A binder for this site had to cover exposed hydrophobic side chains while accommodating the charged groups, mostly acidic, that lay among them. Burying nonpolar surface is generally favorable, but taking water away from a charge is costly unless a partner replaces it. The target was a response regulator, or possibly one domain of it, from an unclassified Methanoculleus.

Target sequence: MTEVPCQRIMVVDDDVFILEVMKELFEPEGIEVVAVESGDACIAELKKGFRGVVLMDIMMPRKDGWETIKEMLDLDLMEGNVVAMLTAKDVPDGELEYIKEHVIDYITKPFEADEIVTVVKGYLDYLA

Starting minibinder, 64 residues: PSREERRAALQRALSIYFDFPERNPGNRSEGARRSEERAQRALLQALHSYLSFLQAEEERERRQ

The two are predicted to dock like this:
Amino acid sequence: MTEVPCQRIMVVDDDVFILEVMKELFEPEGIEVVAVESGDACIAELKKGFRGVVLMDIMMPRKDGWETIKEMLDLDLMEGNVVAMLTAKDVPDGELEYIKEHVIDYITKPFEADEIVTVVKGYLDYLA
Amino acid sequence: PSREERRAALQRALSIYFDFPERNPGNRSEGARRSEERAQRALLQALHSYLSFLQAEEERERRQ
Repeated sequence: MTEVPCQRIMVVDDDVFILEVMKELFEPEGIEVVAVESGDACIAELKKGFRGVVLMDIMMPRKDGWETIKEMLDLDLMEGNVVAMLTAKDVPDGELEYIKEHVIDYITKPFEADEIVTVVKGYLDYLA
Repeated sequence: PSREERRAALQRALSIYFDFPERNPGNRSEGARRSEERAQRALLQALHSYLSFLQAEEERERRQ
């Protein structure tokens, strides 16, 4: 029995099809997926008490993944959470250096299905 | 199909889906939209095929 407070992941991506794919990958593994379509929705879930692994897409309209992490930091919502970015290959440098140290991993799209499940399980174990 | 063949099909479908450009609602032809929808369906089919195979393998191992 591995039920701990951090057996949930949140997937933050404006592509609702990807949210569906993530649910299909993780829910059969016994991992609850909180799927949100924006950084603002992510912040709202964190304020409601979500703690776990956050898979954060970088490229989102109006507020991107980096801006969302900055808001998490400003609102003191990082504690108890682990953030990994979903990226299409390019990772901005320089002006985001202090934000980057709060990200545990970068997962390149297209991801490997077995690998992303394994990696996320490792992050959940890290939080436990 | 074997486990490996199902996994390869899933990985191909993932690659195809992520090859589509970011959505630009005002700039997409109907043909491009239909192609993306077909890629989405193919990805789900490959995903369900692979995951169902893994589930059946686990069930068989449990029945020893």

All structures and outcomes described here were predicted by a structural model and have not been verified by measurement.

The binder began with two helices against the target. On helix 1, R7 and Q11 made polar contacts with target residues F111 to D114, L14 and F18 covered target F111, and Y17 hydrogen-bonded to target D15. Helix 2 lay across target F17, V21, E24 and L25. Each trial was compared with the parent sequence, meaning the best design up to that point.

The first trial, R23H+Q40L+L44K+L51K, gave a variant predicted to associate far less readily than the starting design. Binder Q40 and L44 had rested on target F17, and L51 on target E24, while R23 had no steady partner. The variant could not be placed reliably, so no single mutation could be blamed.

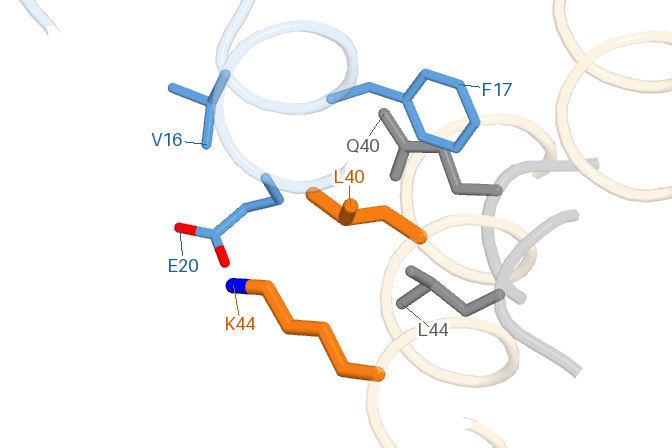
Q40L and L44K near target V16, F17 and E20, with old side chains gray, new ones orange and target residues blue. The close-ups each come from a single predicted structure, whose polar contacts are dashed; some don't hold up in repeat predictions, and the text doesn't count them.

Given L47M, the binder was expected to bind worse. Methionine touched the same target residues as leucine, V21, E24 and L25, so the contacts did not explain the loss. Perhaps branched leucine fitted better, or gave up less flexibility on burial.

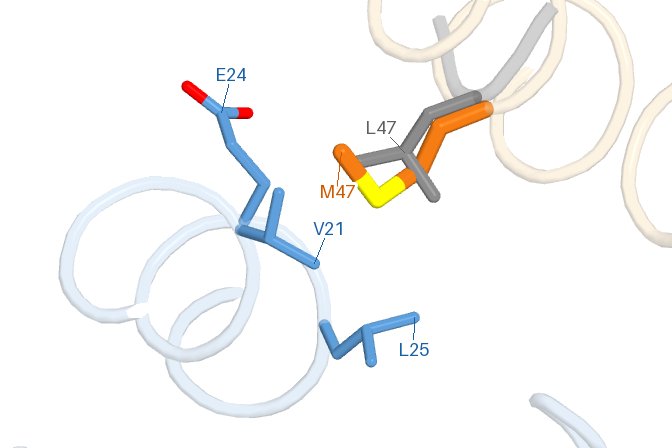
L47M beside target V21, E24 and L25.

Y50F sent predicted binding sharply downward. The ring still lay against target D114, but its hydrogen bond to that residue vanished with the hydroxyl. In this design, the carboxylate probably needed a donor to compensate for being partly covered.

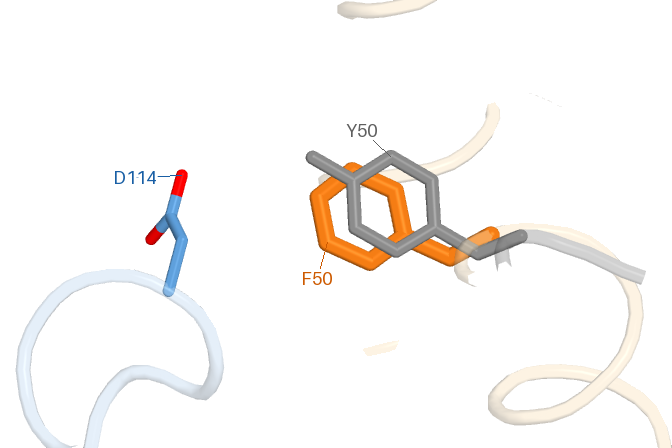
Y50F beside target D114.

After R7E+F18Q+E22M+A32V, the binder was predicted to bind much more loosely. R7 had formed salt bridges with target E112 and D114, whereas E7 put a negative charge near D114. Q18 traded some packing for a hydrogen bond to the target F111 backbone, M22 grazed target A88, and V32 made no steady contact. Binder Y50 also lost target D114. Charge repulsion was a plausible cause, but was not isolated.

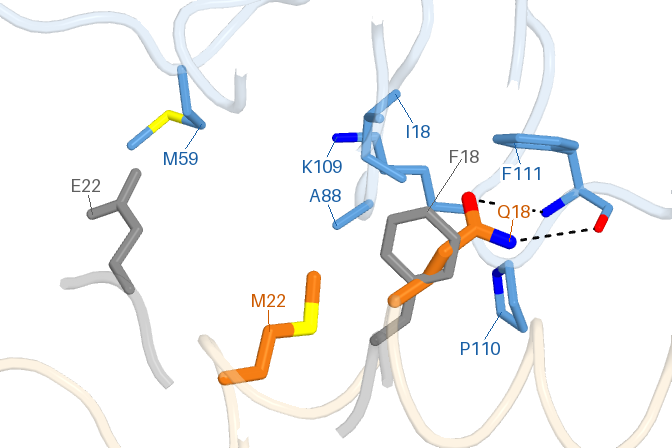
F18Q and E22M among target I18, M59, A88, K109, P110 and F111.

Versus the parent sequence, still the starting design, Q11N+F18Q+P21A+E22M was predicted to bind better, and it became the new parent. The shorter N11 kept the hydrogen bond to the target A113 backbone, lost the one to F111 and gained one to D114. Q18 gave up phenylalanine's contacts with target I18 and K109 but bonded to the F111 backbone. M22 settled against target A88 and K109, where glutamate had only brushed M59, and A21 grazed target D15.

Elsewhere, binder L10 gained target A113, while L44 lost target E20 and Y50 lost target D114. N11 may have replaced Y50 as that carboxylate's donor. Since F18Q+E22M also appeared in the preceding trial, the accompanying mutations evidently made the difference, though none could be credited alone.

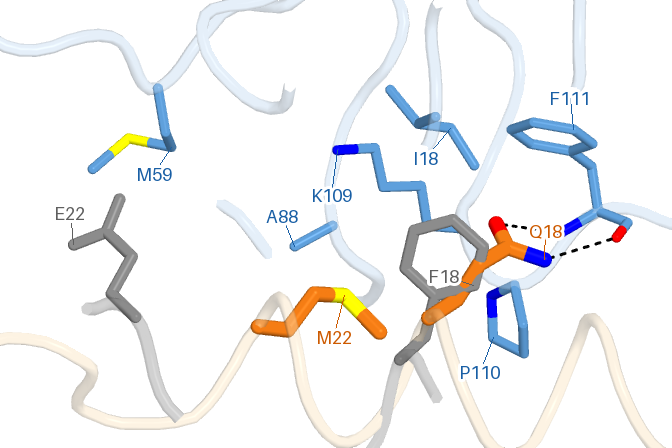
F18Q and E22M in this variant, with target I18, M59, A88 and K109 to F111.

The L10F+Y17H+Q40N+L44E variant was predicted to associate far less readily than the new parent, and had no dependable bound structure. It altered binder contacts with target A113, D15 and F17 together. Removing the Y17 hydroxyl or putting a charge beside target F17 could each have contributed.

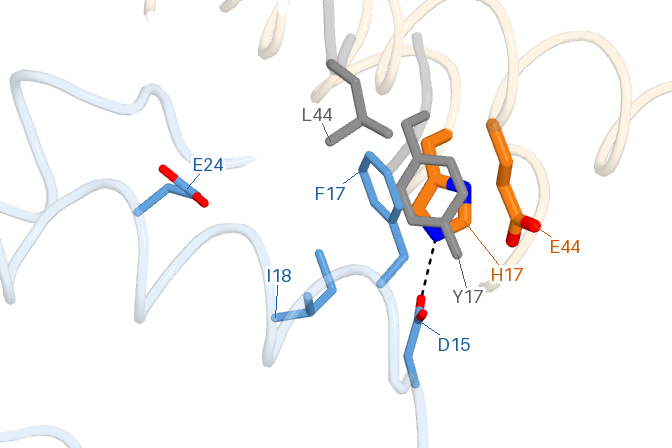
Y17H and L44E near target D15, F17, I18 and E24.

With S15V, the binder was expected to bind about as before, and the parent was retained. Valine packed against target P110, which serine had only skimmed, but this added nonpolar contact apparently counted for little.

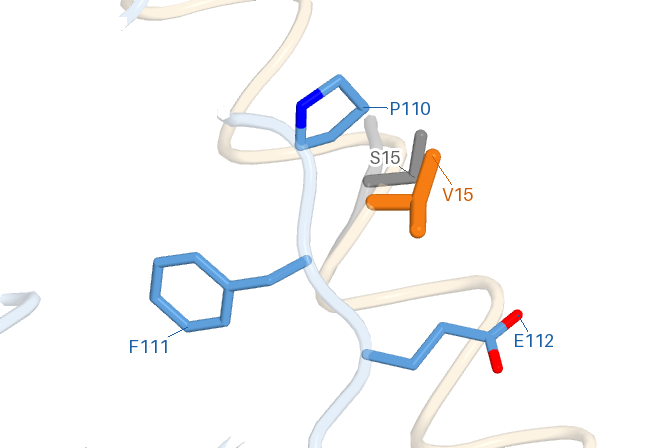
S15V beside target P110, F111 and E112.

Q18R lowered predicted binding steeply, leaving the bound arrangement uncertain. Glutamine had fitted against target P110 and F111 and bonded to the latter's backbone. Arginine is longer and its side chain cannot accept a hydrogen bond, so it may have suited that backbone poorly, while also bringing positive charge near target K109.

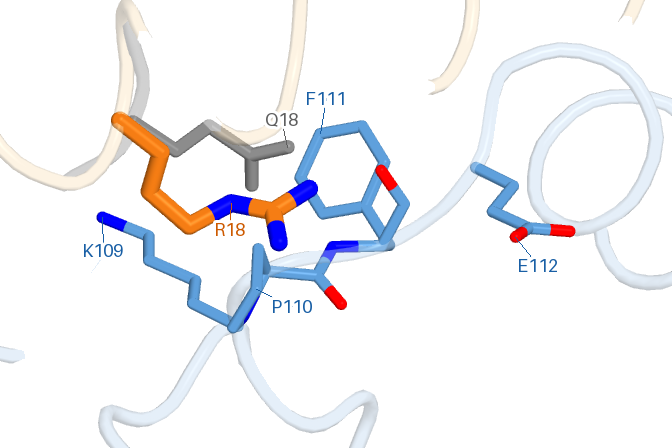
Q18R laid onto the parent's pose, near target K109, P110, F111 and E112.

After P25Y, the binder was predicted to bind more tightly, and the mutation joined the parent sequence. The loop proline had made no steady contact, whereas tyrosine lightly touched target D14, M59, M60 and P61. Such glancing contacts explained little. The ring may have sheltered the methionines, or removing proline may have relaxed the loop.

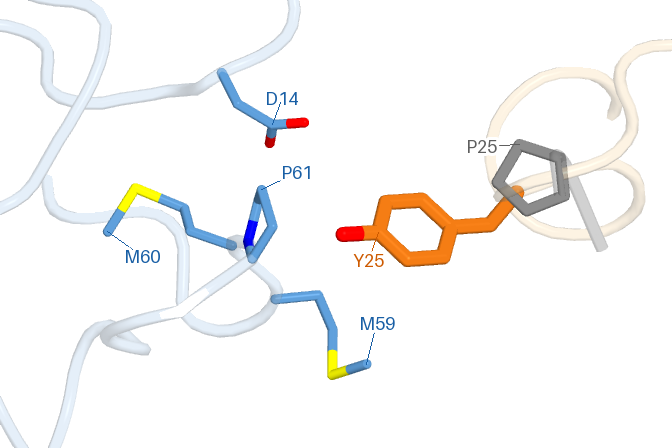
P25Y near target D14, M59, M60 and P61.

Against this parent, L10A+S15A+M22N+Q40M bound far worse in the model, with no trustworthy placement. The replaced residues had contacted target A113, P110, A88, K109 and F17. Shrinking L10 and making position 22 short and polar plausibly removed useful packing, but the effects could not be separated.

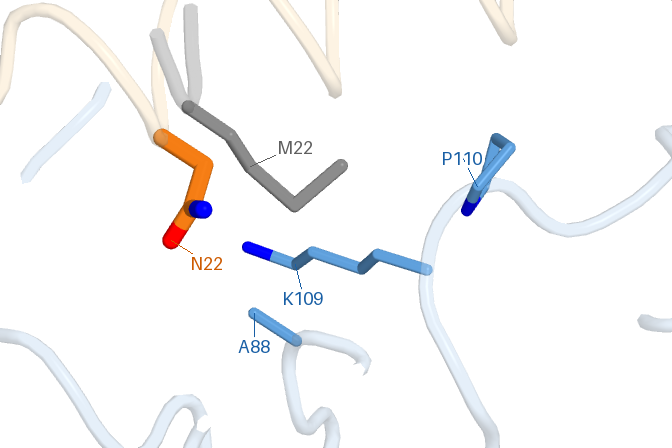
M22N beside target A88, K109 and P110.

The D19N variant was predicted to associate about as readily as the parent and was not kept. Both side chains only brushed target P110, suggesting that the charge at this peripheral position mattered little.

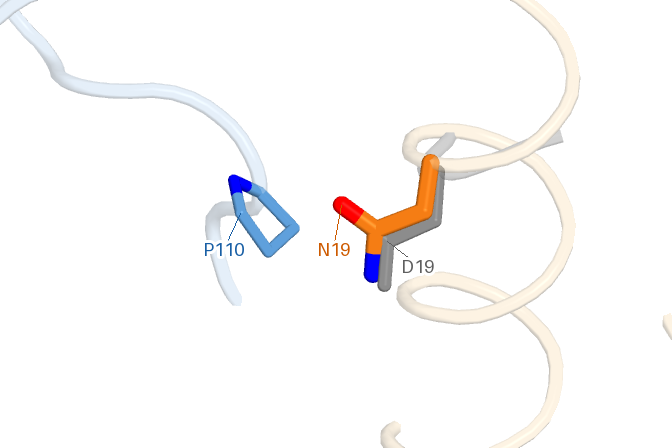
D19N beside target P110.

Given N11Q+S15P+M22E+Y25P, the binder was expected to bind far worse, and no convincing complex emerged. Three mutations restored starting residues, removing the asparagine that bonded to target D114, the methionine on target A88 and K109, and the loop tyrosine. S15P may also have distorted helix 1, since proline lacks the backbone NH used in helical hydrogen bonds.

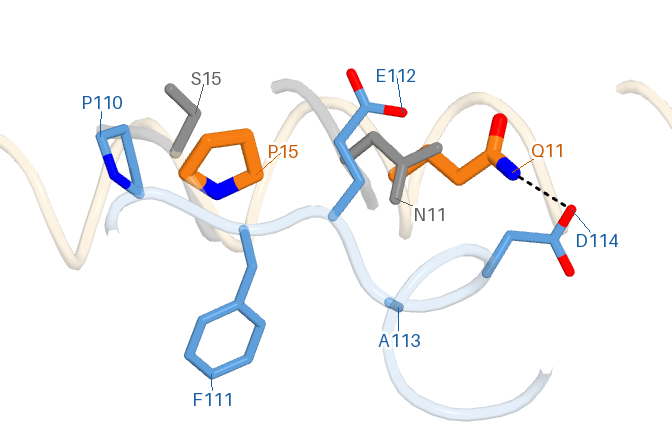
N11Q and S15P along target P110 to D114.

With Y17L+Q18R+H48V+L51P, predicted binding fell a long way, and the binder's position was unresolved. The mutations removed side chains that hydrogen-bonded to target D15, F111 and E24, and put proline into helix 2. Q18R had been very damaging alone, so this trial said little about the others.

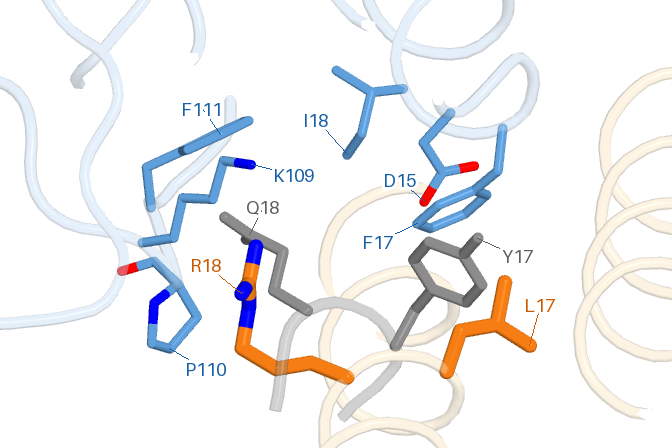
Q18R and Y17L among target D15, F17, I18 and K109 to F111.

After S15Y, modelled binding remained much the same, and the parent stood. Tyrosine lay against target P110, as serine did in this parent. Together with S15V, this suggested an open edge where extra bulk was tolerated but unrewarded.

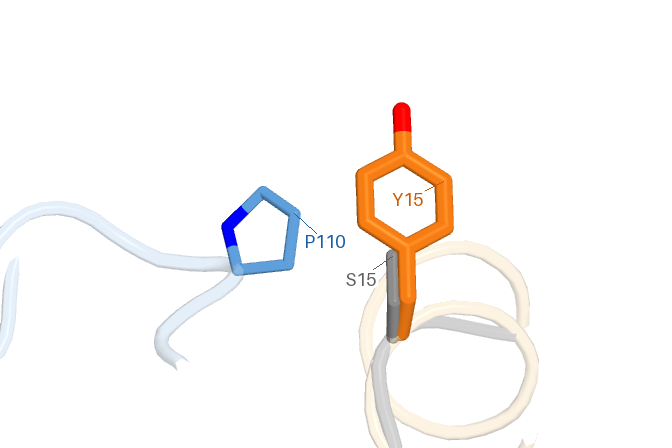
S15Y beside target P110.

Compared with the parent, Y17L+Q18N+D19W+L43M was predicted to bind far worse, without a reliable docking geometry. Leucine could not reproduce Y17's hydrogen bond to target D15, and N18 may have been too short to reach the target F111 backbone. The changes beside target P110, F17 and V21 could also have contributed.

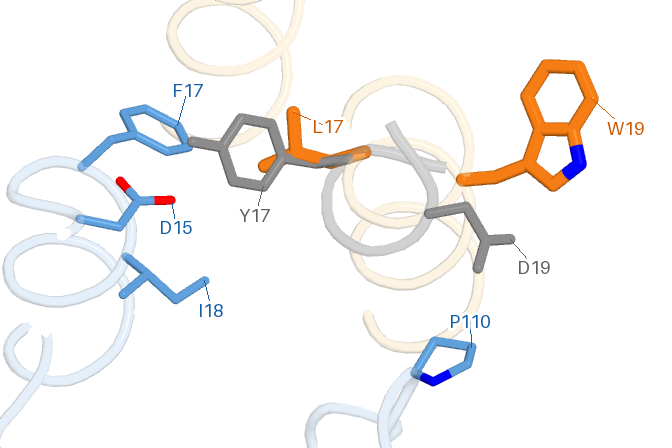
D19W and Y17L laid onto the parent's pose, near target D15, F17, I18 and P110.

The R7Q variant was expected to associate about as readily as the parent and was not carried forward. Glutamine stayed against target D114 without the salt bridge. The positive charge thus seemed dispensable here, although neutralizing a charge is a milder change than reversing it, as R7E had done.

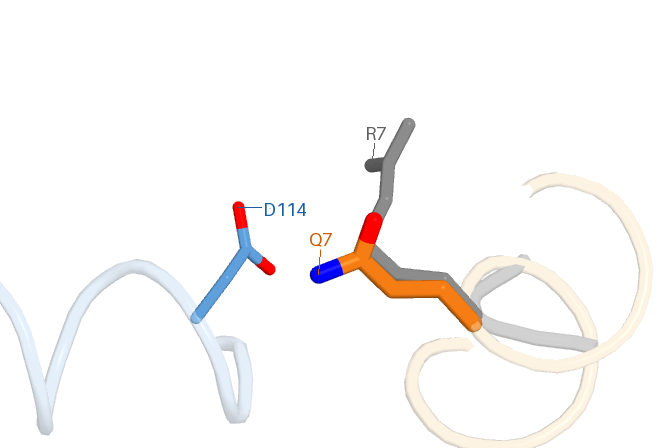
R7Q beside target D114.

Given R7T+L10F+M22F+L43Y, the binder was predicted to bind far worse, and its new contacts could not be established. Besides the loss of the salt bridge, aromatic rings replaced aliphatic side chains that had fitted against target A113, A88, K109, F17 and V21. Crowding was a reasonable but unproven explanation.

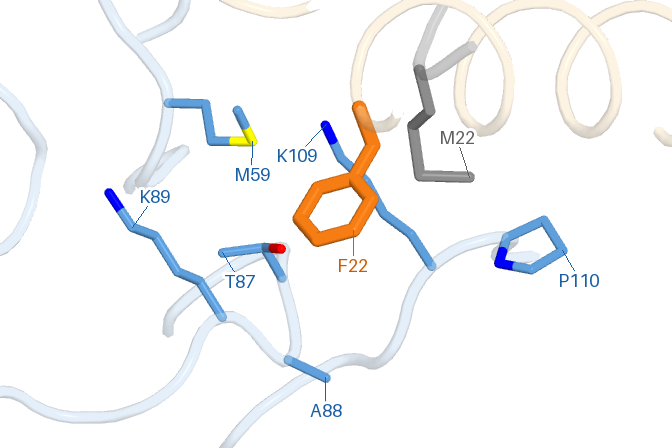
M22F among target M59, T87, A88, K89, K109 and P110.

The best design overall carried Q11N+F18Q+P21A+E22M+P25Y. It was predicted to bind better than the start, with a confidently modelled interface.

Final sequence: PSREERRAALNRALSIYQDFAMRNYGNRSEGARRSEERAQRALLQALHSYLSFLQAEEERERRQ

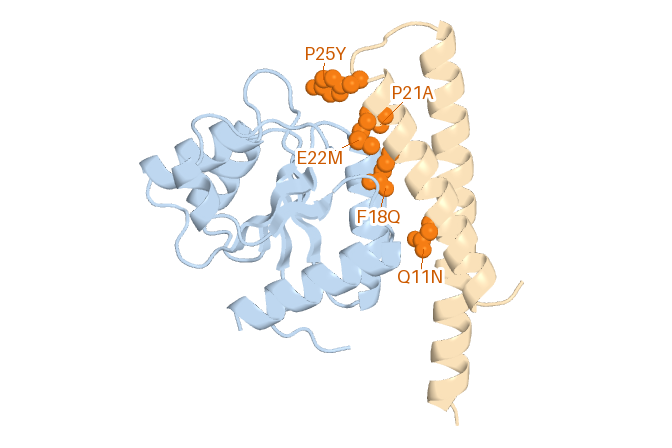
The final complex, with the target pale blue, the binder pale orange and side chains that differ from the start as orange spheres.

The predictions favored a binder that combined nonpolar packing with well-placed neutral hydrogen-bonding groups. On helix 1, that meant the amide of N11 at target A113 and D114, the amide of Q18 at the target F111 backbone, and Y17 at target D15. Aliphatic L10, L14 and M22 covered target A113, F111, A88 and K109. On helix 2, Q40, L43 and L44 covered target F17, H48 and L51 met target E24, and leucine was preferred to methionine at position 47. Tyrosine was preferred to proline at loop position 25. Of these choices, only those at 18, 25 and 47 were tested singly.

Binder positions 7, 15 and 19 tolerated some substitutions without gain. The predictions argued against arginine at 18 and against covering target D114 while removing its hydrogen-bond donor. More tentatively, because the mutations came in groups, they disfavored replacing Y17, placing an acid beside target D114, enlarging packed aliphatic residues into aromatics, and putting proline within either helix.